Nanobody design against an AraC-type arabinose-binding/dimerisation domain

The target is a protein from Deinococci that contains an AraC-type arabinose-binding/dimerisation domain, and the sequence used may be just one domain of it. The site combines a largely hydrophobic set of strands with neighbouring loops that carry charged side chains.

Target sequence: MNLLEKARYGAVRGVELLADHPEVRLVLFSLQEGQEVKGRGEPWVFLLALEGEGVLWAGERSLEARAGTLLMAEPGEPHGARAGQGRFLVLGIIAPRP

Starting nanobody: QVQLVESGGGSVQAGGSLRLSCAASGSTSDYLAMAWFRQAPGKGREGVAVIGYIAYYADAVKGRFTISQDNAKNTLYLQMNSLKPEDTAMYYCAAASGWNLEDIVLRGGDIDYWGQGTQVTVSS

Structure prediction before any mutation:
Amino acid sequence: MNLLEKARYGAVRGVELLADHPEVRLVLFSLQEGQEVKGRGEPWVFLLALEGEGVLWAGERSLEARAGTLLMAEPGEPHGARAGQGRFLVLGIIAPRP
Amino acid sequence: QVQLVESGGGSVQAGGSLRLSCAASGSTSDYLAMAWFRQAPGKGREGVAVIGYIAYYADAVKGRFTISQDNAKNTLYLQMNSLKPEDTAMYYCAAASGWNLEDIVLRGGDIDYWGQGTQVTVSS
Repeated sequence: MNLLEKARYGAVRGVELLADHPEVRLVLFSLQEGQEVKGRGEPWVFLLALEGEGVLWAGERSLEARAGTLLMAEPGEPHGARAGQGRFLVLGIIAPRP
Repeated sequence: QVQLVESGGGSVQAGGSLRLSCAASGSTSDYLAMAWFRQAPGKGREGVAVIGYIAYYADAVKGRFTISQDNAKNTLYLQMNSLKPEDTAMYYCAAASGWNLEDIVLRGGDIDYWGQGTQVTVSS
């Protein structure tokens, strides 16, 4: 599958379930300016920027992000992604699924 | 701003069914998930079910309860079948912005809004 082609930007942030298995879940976030996603959980979480620019954060850590930027949230860490001035495509990975 | 109002609670004998509703005023499209929680006397509030891009259920209710929503009416539902006395609790509707949906049920997540609750009593 091509994740750039699956992006769905709009007035409401895009959230698309790509895979859901006991060992891993993949979710695609299509964000525009003013939009964000956040979470907290016991599984490891990985946030991978695929397109555009924004911020990835976990706990007190924060990264200016662009295509190829990866942030890992340890179990229990609050985390999130926020779009910059334009579009921001982020792959979220939860492993394992709780 | 969002306000949540539950209804449909009541008393029922074990084995019976109830359907809870939660009317949301305001835009629920700003939240990734809607959920049901419950609190039994002398116990903490615990997650029951969540719905967003998937649905997830606490183990104690899996197979017996069904969460659903009607986005056109901004209404969340909980269909409760095969009720047991241990299901007796105050049931709360909640709106949440987290994407880790299981964690909302398992650990309470970051809840943005709570309803006032509706009582469910299941007798033997």

All structures and binding effects here are computed, and none is measured. Numbering runs sequentially along each chain, without an antibody scheme. Every swap is made in the binder, on the best design so far, called the parent.

At the start, the binder's CDR1 lies against target R13, and Y53 in CDR2 covers target V15, L17 and V27. In CDR3, W99 nestles among target V27, F29, K38, V45 and I94, while the residues after it reach target R25, the R40–E42 loop and P98.

1. L101V in CDR3 is predicted to bind much more weakly. L101 has no lasting contact with the target, yet the valine variant cannot be placed reliably. Contacts do not explain this, though a shorter, β-branched residue may alter the loop's shape.

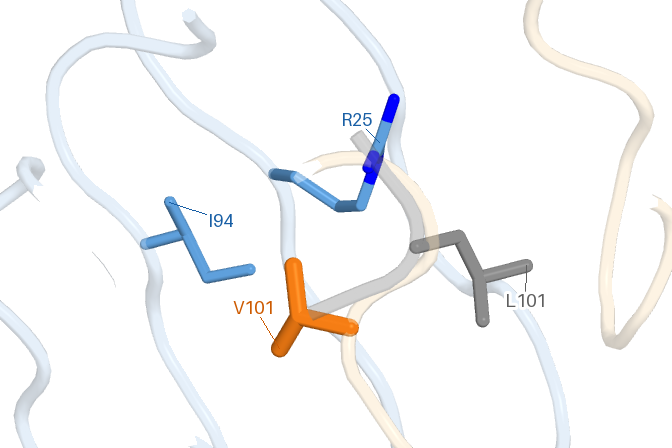
L101V overlaid on the parent's pose near target R25 and I94, with the old side chain gray, the new one orange and target residues blue. Dashes in these pictures mark polar contacts in a single prediction; the text follows the consensus of the predictions, so the two can differ.

2. With N100G in CDR3, predicted binding is far weaker. The asparagine rests against target R40 and hydrogen-bonds to its backbone, whereas glycine yields no dependable pose. Removing the side chain probably costs an anchor and loosens the loop.

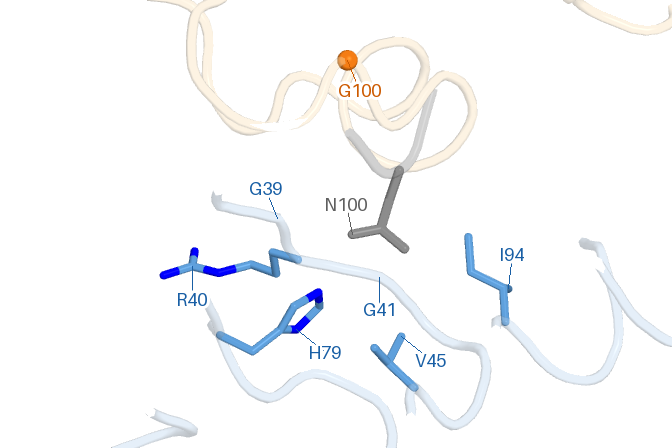
N100G overlaid on the parent's pose, with target G39, R40, G41, V45, H79 and I94.

3. Y53E in CDR2 is far inferior by the score. The tyrosine ring covers target V15, L17 and V27, and with glutamate the model settles on no clear binding mode. A charged carboxylate is probably a poor cover for this hydrophobic patch.

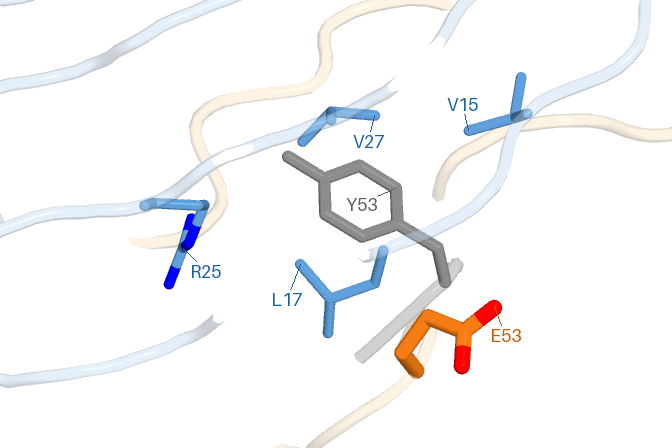
Y53E with target V15, L17, R25 and V27.

4. E102K in CDR3 makes the nanobody much less likely to bind, by the model. E102 forms a salt bridge with target R25 and leans on target P98. The lysine variant has no reliable pose, plausibly because the charge reversal turns attraction to R25 into repulsion.

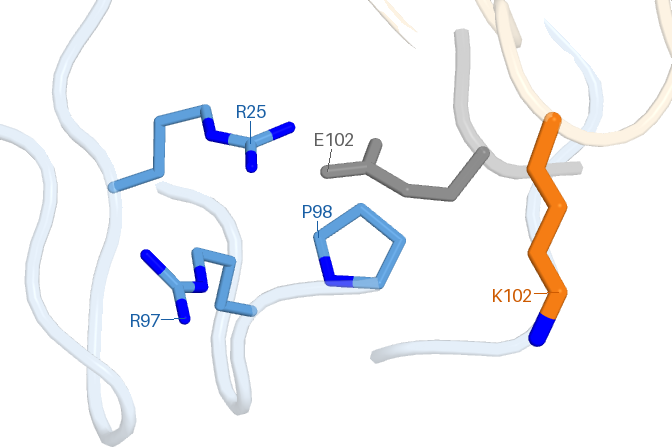
E102K with target R25, R97 and P98.

5. D30S in CDR1 leaves predicted binding about the same, and the parent keeps D30. Both residues hydrogen-bond to target R13 through their backbone, which likely explains why the side chain matters little here.

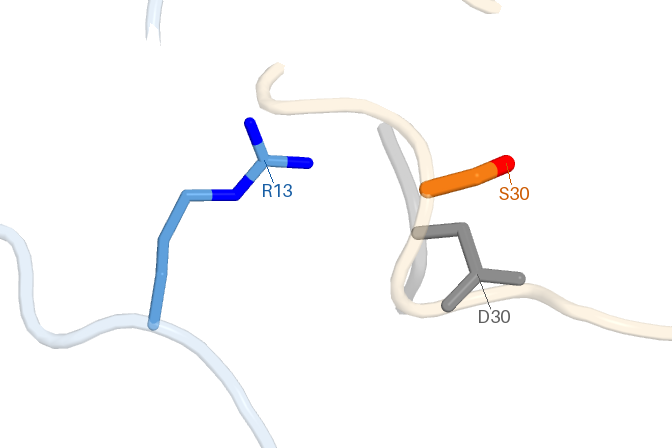
D30S beside target R13.

6. For L106F in CDR3, predicted binding is much weaker. Leucine only grazes target P98, and the phenylalanine variant's placement is uncertain. So light a contact explains little, although a rigid ring may be hard to accommodate here.

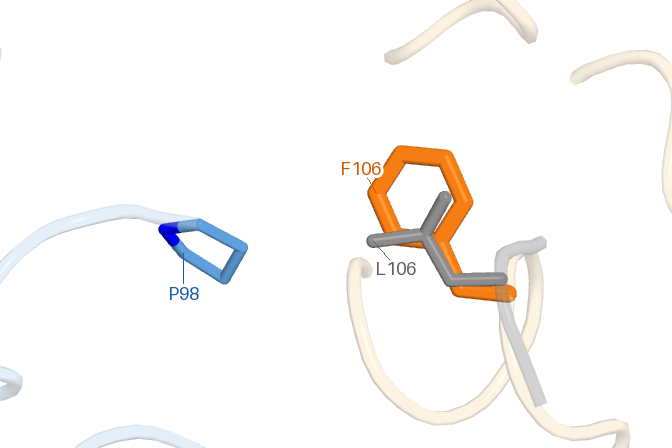
L106F overlaid on the parent's pose, next to target P98.

7. G98R and D103H, both in CDR3, are together far inferior by the score. Binder G98 brushes target K38 and G39, and D103 sits against target G41. The variant has no trustworthy pose. Arginine could crowd or repel K38, and histidine removes a negative charge, but their effects cannot be separated.

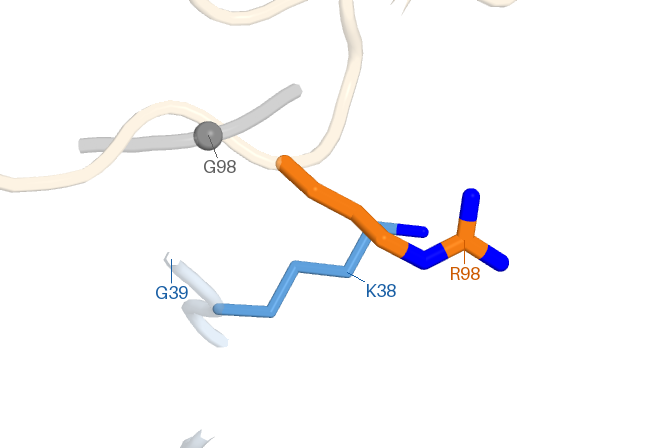
G98R overlaid on the parent's pose, with target K38 and G39.

8. Combining Y53H in CDR2 with D103S in CDR3 gives a design predicted to bind far more weakly. The model cannot dock it with confidence. Histidine offers target V15, L17 and V27 a smaller, more polar ring, while serine removes the carboxylate beside target G41. Either or both could be responsible.

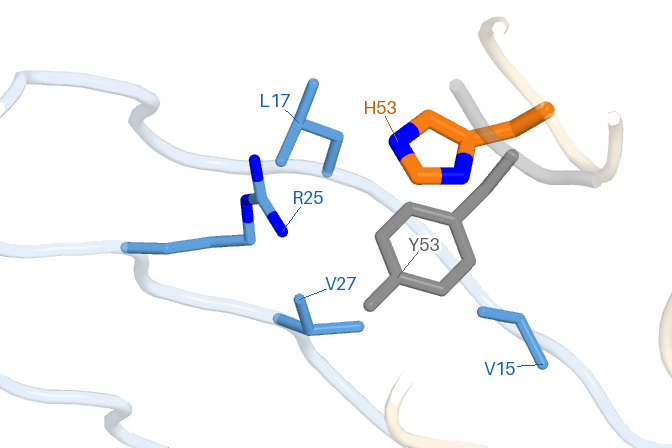
Y53H overlaid on the parent's pose, with target V15, L17, R25 and V27.

9. D103N alone is much less likely to bind, by the model. Asparagine is nearly the shape of the aspartate that lies on target G41, yet no convincing pose emerges. This suggests that the carboxylate itself matters, although D103 makes no salt bridge with the target.

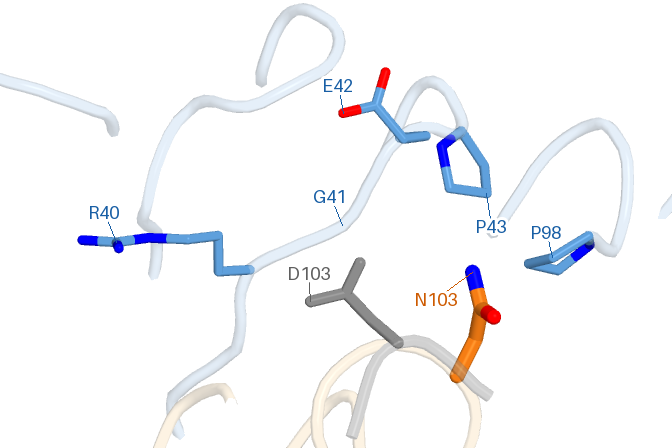
D103N overlaid on the parent's pose, with target R40, G41, E42, P43 and P98.

10. With S97D and V105F in CDR3, predicted binding is stronger, and both swaps pass into the new parent. S97 hydrogen-bonds to target K38, whereas D97 rests against K38 and forms a salt bridge with target R13. Neither valine nor phenylalanine at 105 keeps hold of the target. In CDR2, Y53 gains contact with target R25, and I54 with target L17. An acid between basic residues is chemically attractive, but neither swap is tested alone, so the gain belongs to the pair.

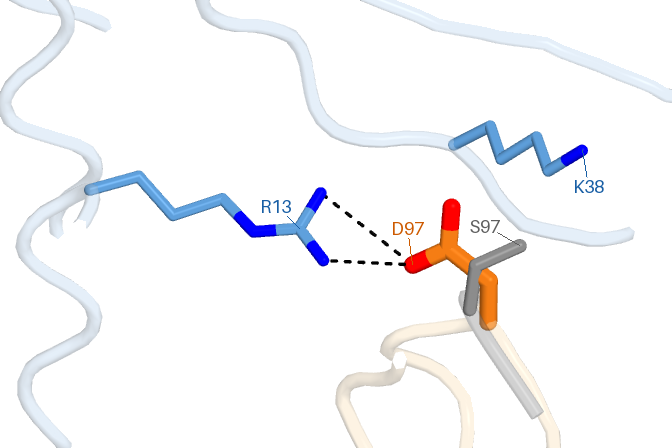
S97D with target R13 and K38.

11. Y53Q is far inferior by the score. The parent's tyrosine lies across target V15, L17, R25 and V27, and glutamine leaves the pose unresolved. Since a neutral amide fares badly just as glutamate does, losing the broad aromatic surface is a likelier cause than charge alone.

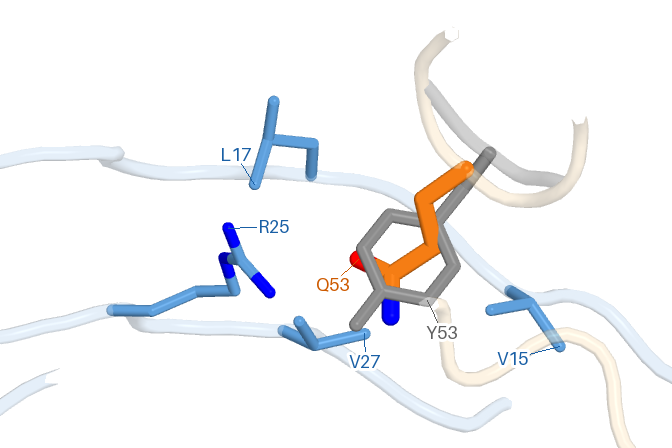
Y53Q overlaid on the parent's pose, with target V15, L17, R25 and V27.

12. The L106R design is predicted to bind more tightly and becomes the parent. Arginine, like leucine, only skims target P98, so the contacts do not account for the gain. A flexible, polar side chain may suit this edge of the interface better than leucine or phenylalanine.

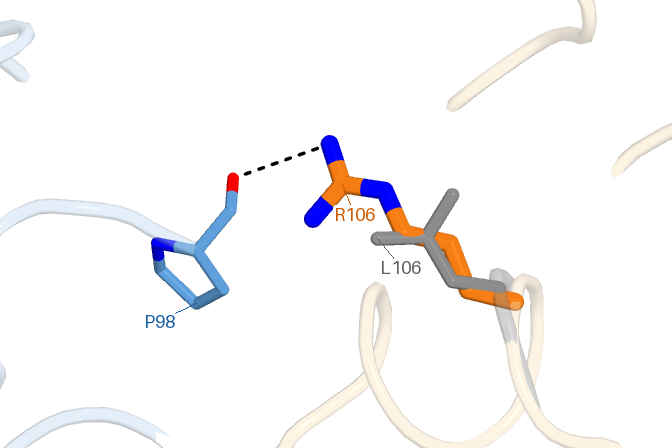
L106R next to target P98.

13. L32F in CDR1 is inferior by the score. Leucine contacts target R13, and phenylalanine extends that reach to target V15, F29 and V37. However, binder N100 loses both its packing against target R40 and its hydrogen bond to that backbone. The larger ring may shift the binder, adding contact in one place at the expense of a CDR3 anchor.

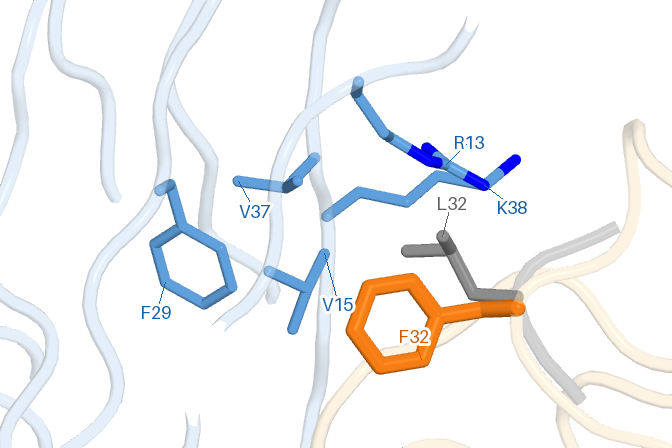
L32F with target R13, V15, F29, V37 and K38.

14. Pairing Y53H with D110H in CDR3 makes binding far less likely, by the model. In the parent, Y53 covers the hydrophobic patch and hydrogen-bonds to target R25, while D110 just brushes target R40. The variant has no well-defined pose. Losing tyrosine fits the earlier results at 53, but losing an acid near R40 may also contribute.

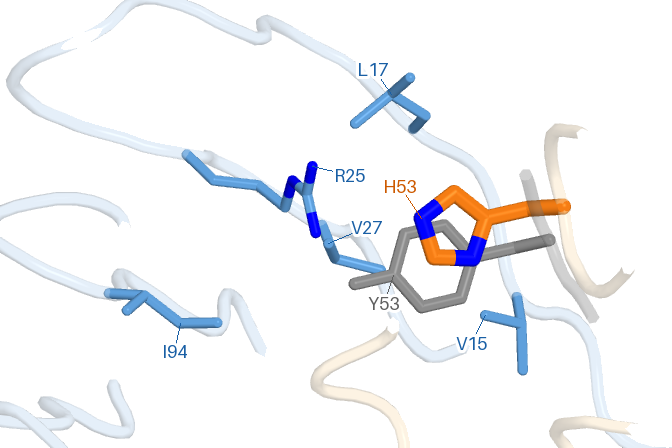
Y53H with target V15, L17, R25, V27 and I94.

15. Predicted binding is much weaker with S29M in CDR1. Serine makes only glancing contact with target V12 and R13, and the methionine variant is not placed with any certainty. There may be too little room for a long side chain.

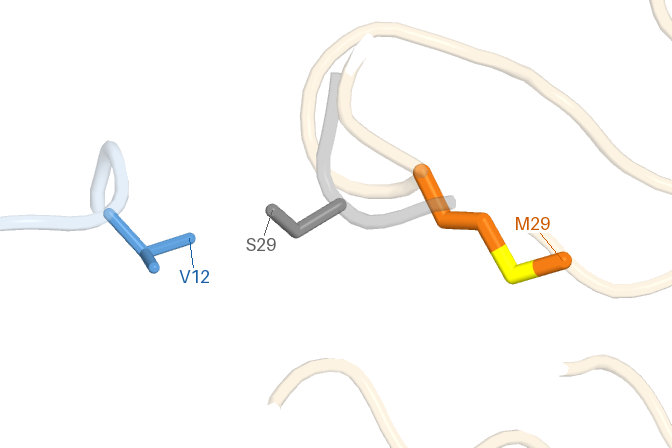
S29M beside target V12.

16. D103T is predicted to bind far more weakly. The parent's aspartate lies against target R40 and G41, and threonine gives no credible pose. As with asparagine, a small polar side chain seems unable to stand in for the acid, perhaps because R40 is close.

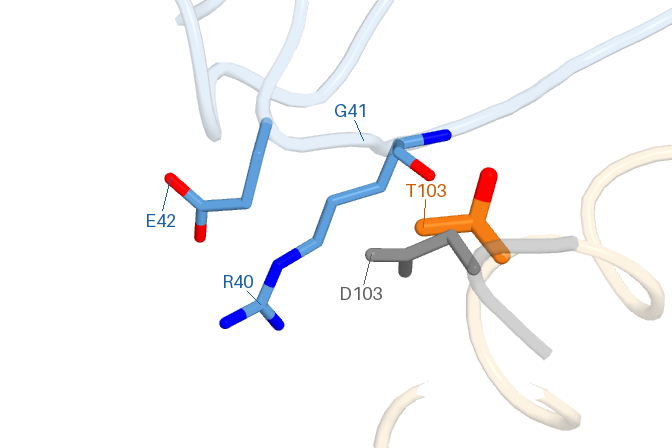
D103T overlaid on the parent's pose, with target R40, G41 and E42.

17. N100D is far superior by the score and is carried forward. Aspartate keeps asparagine's packing on target G39 and R40 and its hydrogen bond to the R40 backbone, but drops a hydrogen bond to target H79. Elsewhere, binder L32 reaches target V15, W99 meets target G39, and D103 hydrogen-bonds to the backbone of target E42. Packing is lost between Y53 and target R25, W99 and target V27, and D103 and target R40. A carboxylate may accept the backbone hydrogen bond more strongly and suit the basic surroundings, though no salt bridge appears.

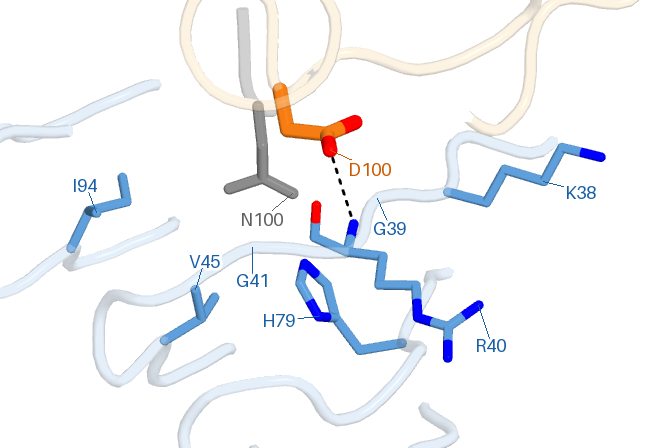
N100D with target K38, G39, R40, G41, V45, H79 and I94.

18. With S29W, the nanobody is much less likely to bind, by the model. Serine now sits against target V12, but tryptophan finds no stable contact. Binder Y56 gains a hydrogen bond to target R25 and W99 regains target V27, while the L32, W99 and D103 contacts gained in the previous trial disappear. Together with methionine's result, this suggests that bulk at 29 unseats the binder.

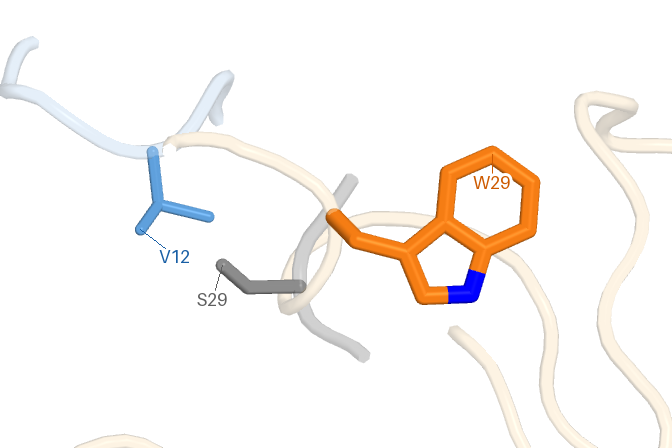
S29W beside target V12.

The best design is the one from trial 17, carrying S97D, N100D, V105F and L106R. Its predicted binding is far stronger than that of the starting nanobody, and its interface is modelled with confidence.

Final nanobody: QVQLVESGGGSVQAGGSLRLSCAASGSTSDYLAMAWFRQAPGKGREGVAVIGYIAYYADAVKGRFTISQDNAKNTLYLQMNSLKPEDTAMYYCAAADGWDLEDIFRRGGDIDYWGQGTQVTVSS

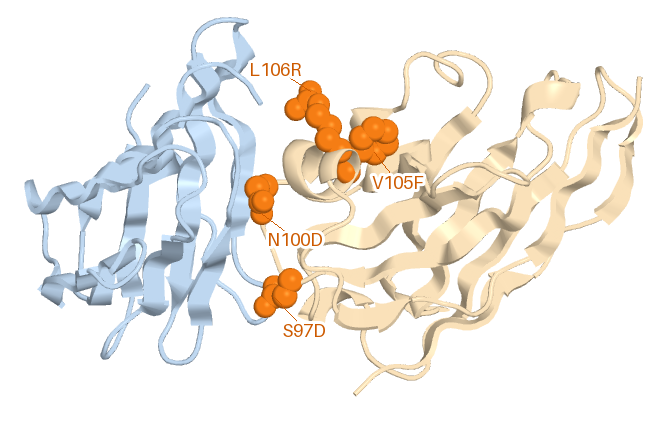
The final complex, with the target pale blue, the binder pale orange and the side chains that differ from the start as orange spheres.

The predictions favor a binder with aromatic residues on the target's strands. Y53 covers target V15, L17 and V27 and hydrogen-bonds to target R25, with I54 beside it on L17. W99 packs among target F29, K38, G39, V45, H79 and I94 and hydrogen-bonds to H79 and the K38 backbone. It is never swapped, so its importance is inferred from contacts alone.

Around this core, the model prefers acids in CDR3: D100 at the backbone of target R40, E102 paired with target R25, and D103 against target G41 and E42. D97 pairs with target R13, though its benefit is seen only together with F105. Arginine suits position 106, and in the final model R106 and R107 hydrogen-bond to the backbone of target P98 and R40, respectively.

In CDR1, the predictions favor a small serine at 29 and leucine over phenylalanine at 32, while 30 accepts aspartate or serine. They argue against trading Y53 for a smaller polar residue, reversing the charge at 102, neutralising 103, or placing glycine at 100, valine at 101 or phenylalanine at 106.